Client: The target is DnaJ (Hsp40) homolog, subfamily C, member 24, from zebrafish, and the binder is a 78-residue minibinder. The sequences are these.
Target: MADYNAPQKDWYLILGACPTDDLQVLKQKYQKLVLMFHPDKQRPDVSEEEAEQHLQRFIDIDQAWKILSNEESRNEYNLQLRACELKQSWPVDAHITLDDMNWDYETECYSYTCRCGGEFILEKDETQEVETVVCCDSCSLSIEVKKGT
Starting design: GNSVFRKLERRFYRKIKRSFRQLARIIKKVIAEAKENGDPEDAAKLIKFLFKENIKEIAKIVKRFIRKIIRLFRRRHQ

Backbone model:
């Protein structure tokens, strides 16, 4: 299940690991995956598509290890996950599409009227995501805006 | 126009207030959980992180506001 404001890859999932695993367990899982997916271990008779998938898997495994093997970067990643989790606990009062919003060319943003008299404002550069949660500028209500694709 | 500037100013102010309101709500939840489950050091680290993220959000809001004000001036001078 995708979390709101969690656009980064799930590094624990990529290593087949848990956030509670200590460094030694993480290392064992990393080393096992490296043996399976290292480019030097790739058979020359695989298809171009299989070779590309293998390489991408290795790149992800290596990046996951880079983040999770360093105490400082791991702690920051865990804090990011926790912050995301806390933000996801906010209630979403309605689901709309970008087409339901009004484009304001003078201020270059999308707006949607809140029942409280305030506004939901979505900036042009915030429409890149498939889904975005927008909070009312005046009250505690929020809405989920889908791009429509 | 004057009405466009006032709209930009109002939205800027409200976005700043909203950002701090959201931060306060999350911090309140973190403190409540820490009181119930009892790890104040983890809570302090998380609150510090949340402040750092809020500063980044405020910077984005300010940057957007300035860009829109500059564009408004350019339209009036054409």
């Amino acid at each position: 299940m995708a979390d709101y404001n969690a656009p980064q890859k799930d590094w624990y999932l990529i290593l087949g690991a848990c956030p509670t695993d200590d460094l030694q367990v993480l290392k064992q899982k990393y080393q096992k995956l490296v043996l399976m997916f290292h480019p030097d271990k790739q058979r020359p008779d695989v298809s171009e598509e299989e070779a590309e998938q293998h390489l991408q898997r290795f790149i992800d495994i290596d990046q996951a290890w880079k983040i999770l093997s360093n105490e400082e970067s791991r702690n920051e990643y865990n804090l990011q996950l926790r912050a995301c989790e806390l933000k996801q606990s906010w209630p979403v009062d309605a689901h709309i599409t970008l087409d339901d919003m009004n484009w304001d060319y003078e201020t270059e943003c999308y707006s949607y009227t809140c029942r409280c008299g305030g506004e939901f404002i979505l900036e042009k550069d915030e429409t890149q995501e498939v889904e975005t949660v927008v909070c009312c500028d005046s009250c505690s209500l929020s809405i989920e805006v889908k791009k429509g694709t | 126009g004057n009405s466009v500037f006032r709209k930009l100013e109002r939205r800027f102010y409200r976005k700043i207030k909203r950002s701090f309101r959201q931060l306060a709500r999350i911090i309140k939840k973190v403190i409540a959980e820490a009181k119930e489950n009892g790890d104040p050091e983890d809570a302090a680290k998380l609150i510090k992180f949340l402040f750092k993220e809020n500063i980044k959000e405020i910077a984005k809001i300010v940057k957007r506001f300035i860009r829109k004000i500059i564009r408004l001036f350019r339209r009036r001078h054409q």
What kind of protein is the target, and what do the results rest on?

Consultant: It is a J-domain protein, a family known as partners of Hsp70 chaperones. Nobody has measured binding here: the structures and the rankings both come from a structure prediction model.

Client: Where does the starting design sit?

Consultant: Its two helices lie across two kinds of surface. One is a target helix with a greasy stripe, L79, A83 and L86, continued by W90 in the loop beyond. The other is a sheet and its loops, rich in acid: D104, E106, E108, E119, E123, D125 and E126. Beside that sheet is a cysteine-containing loop, C136 to S140. The binder meets the stripe with I26, L46 and F49, and the acids with a row of lysines and arginines: K7, R10, R11 and K15 on helix 1, and R64, K68, R71 and R75 on helix 2.

Client: The first trial changes the starting design at four positions: R14K, Q22N and I26L in helix 1, and F49Y in helix 2. What happens?

Consultant: It ranks better, so all four mutations carry forward. F49 packs on the target's L79, Q80 and A83; Y49 keeps those and adds E76. L26 gives up L86 and K87 but stays on W90 and reaches Y4. N22 still packs on W90, and K14 still packs on D137, without the salt bridge R14 had. A plausible reason is that tyrosine suits a spot that is part greasy, part polar, but the four mutations came together and none can take the credit.

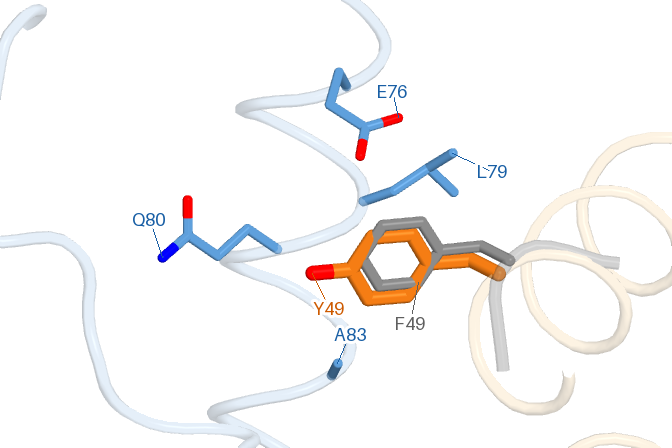
F49Y in the binder, with the target's E76, L79, Q80 and A83; the old side chain is gray, the new one orange and the target residues blue. These views use one predicted model apiece and draw its polar contacts as dashes; only those that persist from model to model count as bonds in the text.

Client: From that design, the next trial makes V30A in helix 1 and D42E in helix 2. How does it do?

Consultant: It ranks about the same as the best design so far, which stays as it is. V30 packs on the target's L86, and the smaller A30 only grazes it. D42 has a marginal contact with R82, and E42 has no steady one. Both residues probably sit where little is at stake.

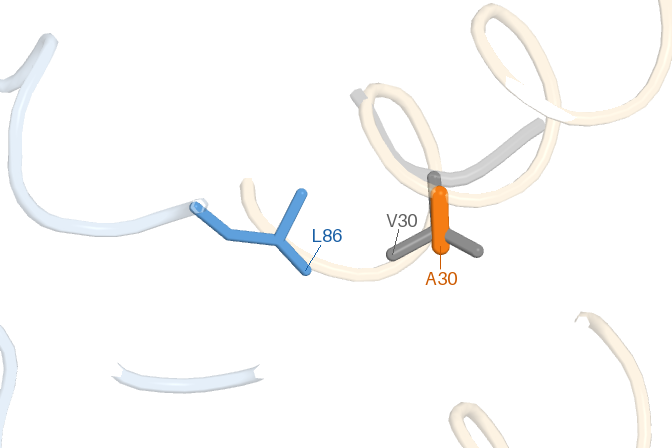
V30A in the binder, with the target's L86.

Client: Now L26S, K29N and E33Y in helix 1, with K68I in helix 2.

Consultant: This one ranks worse and is dropped. L26 packs on Y4 and W90, while S26 makes only slight contact with L86 and W90. K29 loses its packing on L86, and Y33 finds no steady partner. K68 holds the backbone of T107 by an H-bond and E123 by a salt bridge; I68 can only pack, on T107 and E108. Losing a charge beside an acid and a greasy side chain beside W90 could both hurt, and the trial can't separate them.

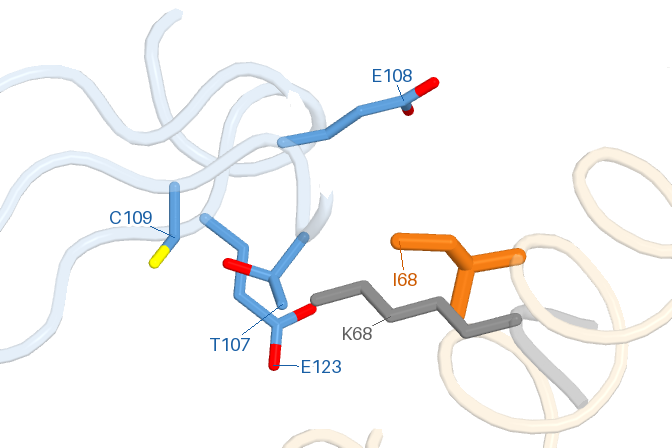
K68I in the binder, with the target's T107, E108, C109 and E123.

Client: What about R10Y, K14R and R18Q in helix 1, together with D42E again?

Consultant: No real change: it ranks about the same, and the best design so far stands. Y10 loses R10's salt bridge with E119 and merely brushes D137. R14 keeps the packing on D137 and adds H-bonds to that residue's backbone and to S138. Q18 still packs on C135 and H-bonds to its backbone, and to that of C136 as well. The new polar contacts may offset the lost bridge.

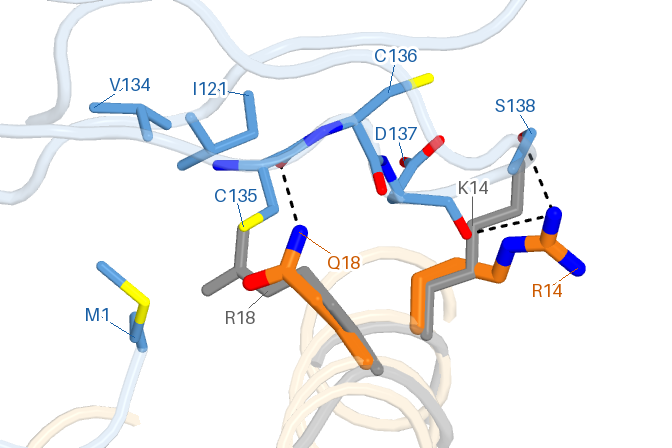
R18Q and K14R in the binder, with the target's M1, I121, V134, C135, C136, D137 and S138.

Client: The next trial has K29R and E33R in helix 1, then L46F and E57D in helix 2.

Consultant: Again it ranks about the same, and nothing is carried forward. F46 keeps L46's packing on L79 and R82 and extends it to A83 and L86. R29 trades packing on L86 for an H-bond to S89. R33 has no steady contact, and D57 keeps A2 but lets go of M1. The larger ring at 46 touches more of the greasy stripe, yet the ranking shows no gain from it.

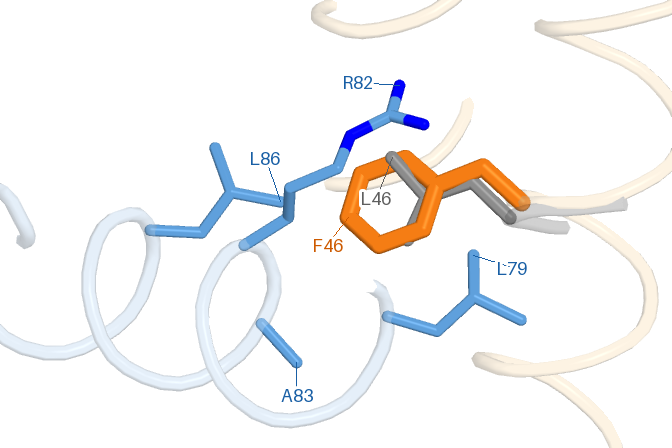
L46F in the binder, with the target's L79, R82, A83 and L86.

Client: Then L26Y in helix 1, with L46Y, K60P and R71H in helix 2.

Consultant: It ranks worse, and the contacts don't fully say why. Y26 packs on L86, K87 and W90, giving up Y4. Y46 keeps L79 and R82, adds A83, and H-bonds to the backbone of R82 and A83. On the losing side, H71 gives up R71's salt bridge with E108, and P60 drops a marginal touch on D3. The best design so far keeps its original residues at all four positions.

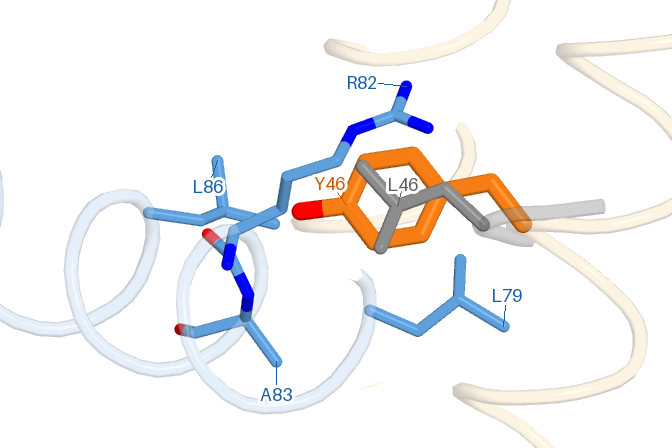
L46Y in the binder, with the target's L79, R82, A83 and L86.

Client: A smaller trial: V4Y near the start of helix 1, and K68Y in helix 2.

Consultant: That ranks worse too. Y4 still packs on E106 and gains an H-bond to its backbone. Y68 keeps T107, both by packing and by the backbone H-bond, but meets E123 with an H-bond where K68 has a salt bridge. The missing positive charge beside E123 is a reasonable suspect, though V4Y is not cleared. Neither mutation is kept.

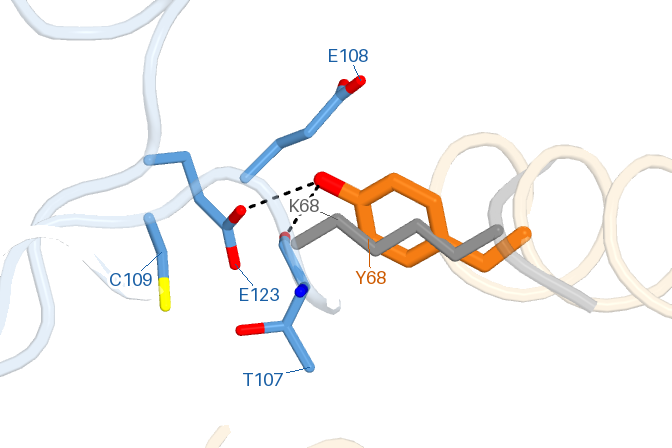
K68Y in the binder, with the target's T107, E108, C109 and E123.

Client: How about L26F in helix 1, with Y49H, K68L and R75G in helix 2?

Consultant: It ranks worse, and the best design so far is unchanged. F26 packs widely, on A2, L86, K87 and W90. H49 gains an H-bond to E76 but loses the packing on E76 and A83. L68 packs on E108 and gives up both T107 and E123, while G75 loses a faint contact with E106. Elsewhere N22 comes away from W90 and L46 from L79. An uncharged residue at 68 again leaves E123 without its partner, which may be part of the cost.

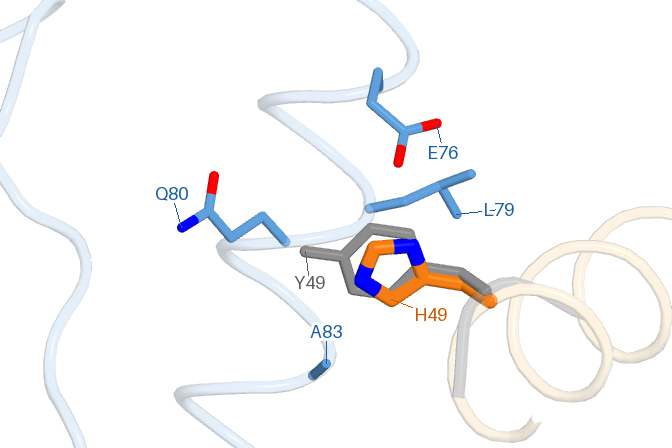
Y49H in the binder, with the target's E76, L79, Q80 and A83.

Client: Next, all in helix 2: Y49P, E57S, R64N and R71I.

Consultant: This also ranks worse, and none of it is kept. P49 loses every contact Y49 had on the target helix. S57 loses M1 and A2. N64 holds on to E123 but not the salt bridges R64 makes with D125 and E126, and I71 loses the one with E108. A few new contacts appear, such as K60 with E126, but the likely problem is the sheer amount given up.

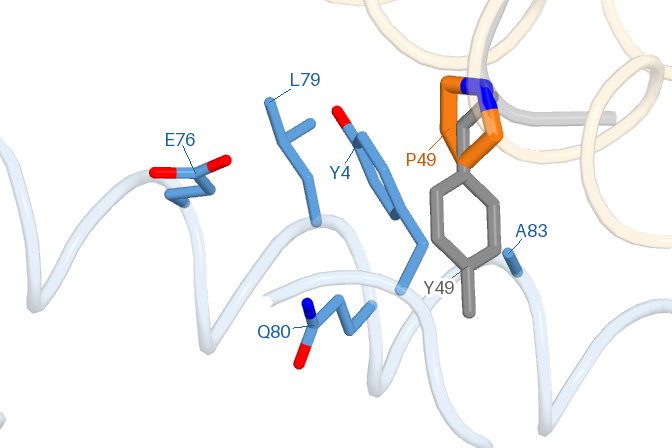
Y49P in the binder, with the target's Y4, E76, L79, Q80 and A83.

Client: The following trial pairs R18V in helix 1 with K60H in helix 2.

Consultant: It ranks better, so V18 and H60 join the best design so far. R18 packs on C135 and H-bonds to its backbone; V18 drops both and packs on D137. K60 barely meets D3, whereas H60 H-bonds to D125. Around them, K15 moves its salt bridge from E123 to E126, and R64 gains one with E123. A polar side chain facing D125 makes sense. The contacts at 18 don't explain a gain, and the two mutations aren't separated.

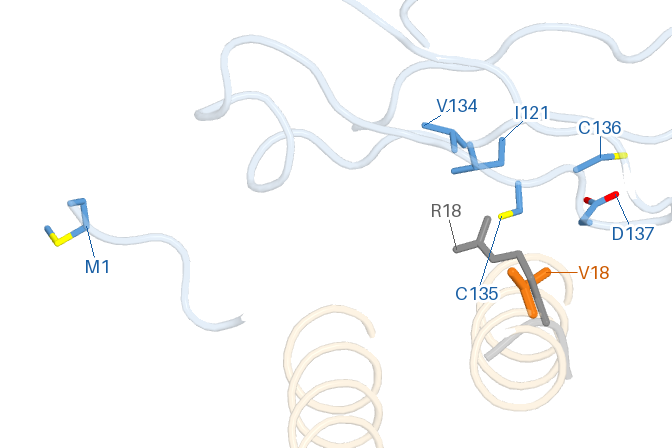
R18V in the binder, with the target's M1, I121, V134, C135, C136 and D137.

Client: From there, V18R puts the arginine back, and R25D comes with it, also in helix 1.

Consultant: The pair ranks worse and is not kept. R18 packs on C135 again and H-bonds to the backbone of C136 and C139, but R21 loses its own H-bond to C136. K15 returns from E126 to E123. D25 still packs on W90, as R25 does. So the arginine's extra H-bonds bring no visible benefit, though the swap to a negative charge at 25 could equally be to blame.

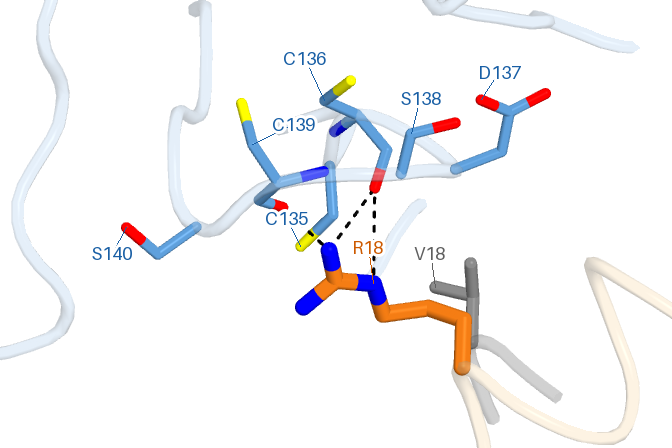
V18R in the binder, with the target's C135, C136, D137, S138, C139 and S140.

Client: Position 25 comes up again: R25P in helix 1, with R71N in helix 2.

Consultant: The result ranks about the same, so the best design so far holds. P25 packs on W90 just as R25 does. N71 only grazes E108, where R71 has a salt bridge. That bridge, at the edge of the acidic patch, may matter less than its charge suggests.

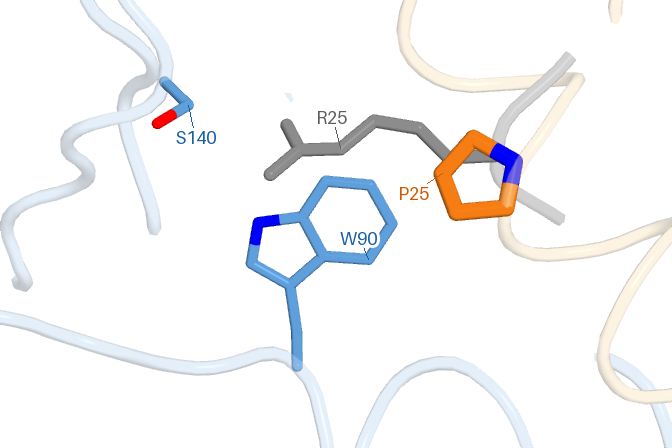
R25P in the binder, with the target's W90 and S140.

Client: What do E33V in helix 1 and R64Y in helix 2 do?

Consultant: They rank worse together and go no further. E33 hardly touches L86, and V33 has no steady contact. R64 makes salt bridges with E123 and D125; Y64 packs on both and H-bonds to E123, but carries no charge. H60 also loses its H-bond to D125, and R11 shifts from D104 and E119 to E123. Position 64 seems to want a positive charge against these acids.

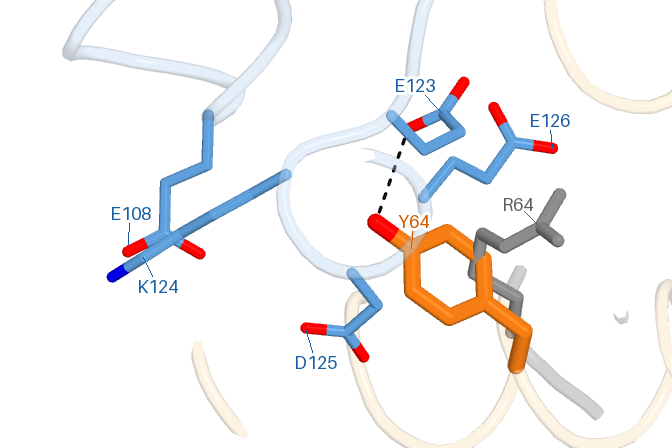
R64Y in the binder, with the target's E108, E123, K124, D125 and E126.

Client: Then R21F and E33D in helix 1, with R64L and R71I in helix 2.

Consultant: That ranks far worse. R21 H-bonds to the backbone of C136 and C139, and F21 does little more than brush S140. L64 packs on E123 and D125 without a salt bridge, and I71 loses E108 altogether. K29's H-bond to S89 and H60's to D125 go as well. Three arginines give way to greasy side chains that can't replace their polar contacts, which probably explains much of the drop. The best design so far keeps all three.

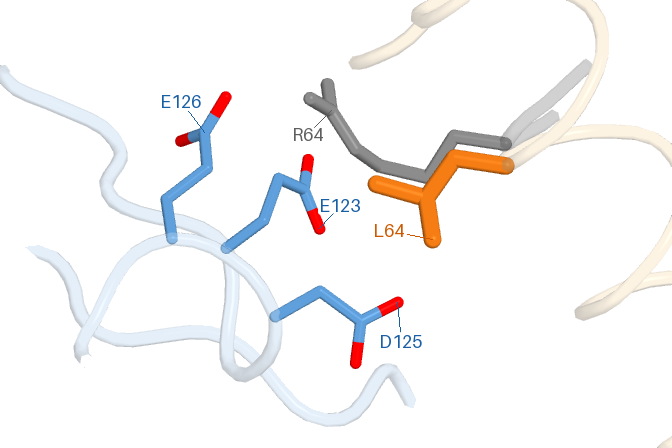
R64L in the binder, with the target's E123, D125 and E126.

Client: And R21G in helix 1, with Y49I, H60A and R64A in helix 2?

Consultant: It ranks worse, so those four residues also stay as they were. G21, A60 and A64 have no steady contact with the target, so the H-bonds to C136, C139 and D125 and the salt bridges with E123 and D125 all vanish. I49 keeps L79 and Q80 but loses E76 and A83. E33 picks up a salt bridge with R82, which evidently doesn't compensate. Small side chains probably can't span the gap to these partners.

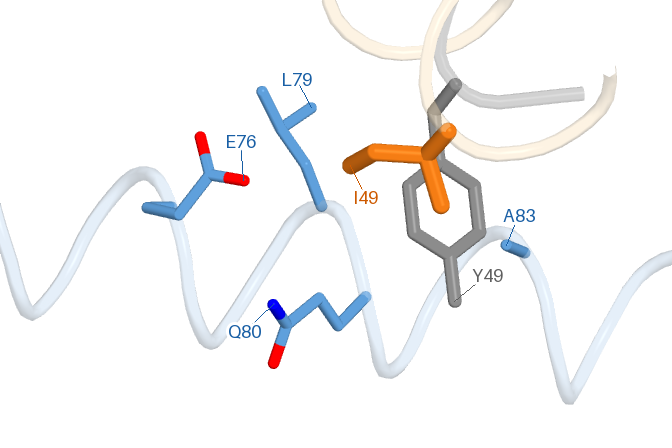
Y49I in the binder, with the target's E76, L79, Q80 and A83.

Client: R10Y returns, now with H77A at the far end of helix 2.

Consultant: The trial ranks about the same. In the best design so far neither R10 nor H77 has a steady contact with the target. Y10 just grazes D137, and A77 touches nothing. With so little at stake, a flat result is unsurprising, and neither mutation is adopted.

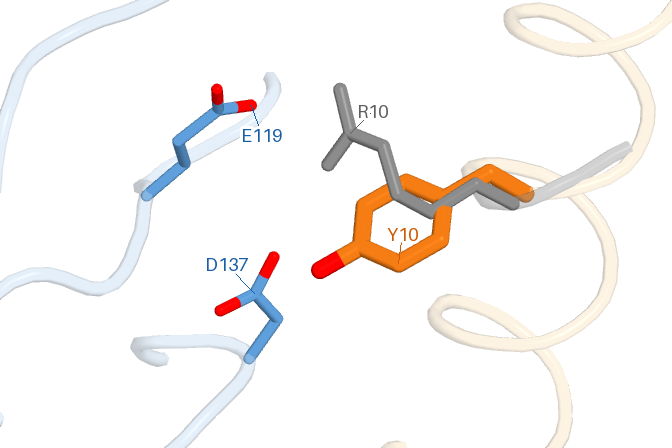
R10Y in the binder, with the target's E119 and D137.

Client: Next come V4R and L8N, both early in helix 1.

Consultant: They rank about the same, and V4 and L8 remain. R4 packs on E106 as V4 does. N8 still packs on T107 and adds an H-bond to the backbone of E106, and K7 gains a salt bridge with E106. This edge appears to accept greasy or polar side chains alike.

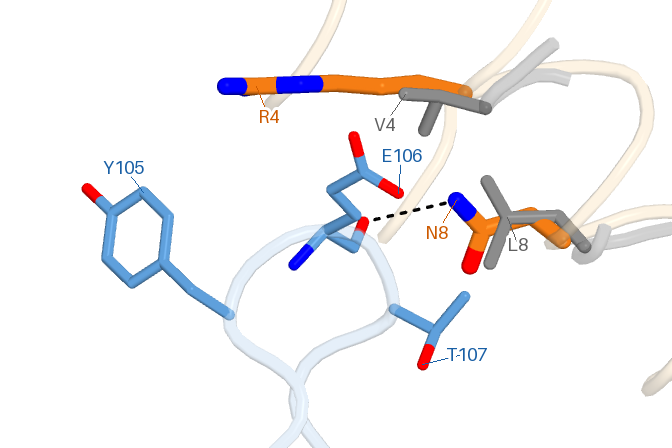
V4R and L8N in the binder, with the target's Y105, E106 and T107.

Client: And K7R in helix 1 with R75Q in helix 2?

Consultant: This ranks about the same too, and is not carried forward. R7 keeps the salt bridge with D104 and adds one with E106, but no longer packs on T107. Q75 loses only a faint contact with E106. Since the charge at 7 is preserved, little change is to be expected.

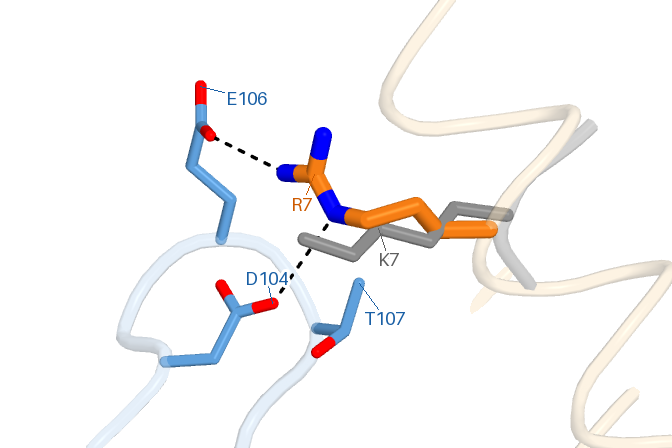
K7R in the binder, with the target's D104, E106 and T107.

Client: With every trial told, which design is the overall best?

Consultant: It is the one from the R18V and K60H trial, which also carries R14K, Q22N, I26L and F49Y. It ranks far better than the starting design, and its predicted interface is a confident one.
Final design: GNSVFRKLERRFYKKIKVSFRNLARLIKKVIAEAKENGDPEDAAKLIKYLFKENIKEIAHIVKRFIRKIIRLFRRRHQ

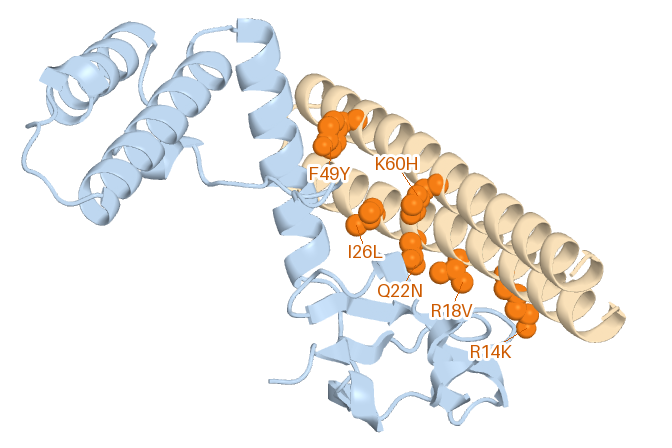
The whole final complex, target pale blue and binder pale orange, with the side chains that differ from the start as orange spheres.

Client: What, then, does this target want from a binder?

Consultant: The predictions favor two matched surfaces. Against the acids, they favor positive side chains. R64 faces E123 and D125, and every replacement tried, N, Y, L or A, sits in a trial that ranks worse. The same holds for K68, beside T107 and E123, with I, Y or L. K7, R11 and K15 extend this charged row, and K7R is tolerated. R71 is less clear: losing its bridge to E108 goes with worse trials and with one that ranks about the same.

At the cysteine loop, R21 looks valuable for its H-bonds to the backbone of C136 and C139; F and G both appear in losing trials. At 60, a histidine that can reach D125 is favored over alanine. Valine at 18 is in the best design, but its own share is unproven.

Along L79, A83, L86 and W90, they favor leucine at 26, leucine or phenylalanine at 46, and tyrosine at 49, where H, P and I all come in trials that rank worse. Most of these mutations were tested in groups, so each lesson is a lean rather than a proof.

What to avoid is greasy or tiny side chains where a lysine or arginine meets an acid, loss of the arginine at 21, and proline at 49. Positions 10, 30 and 77 seem freer, and are sensible places to make changes for other reasons.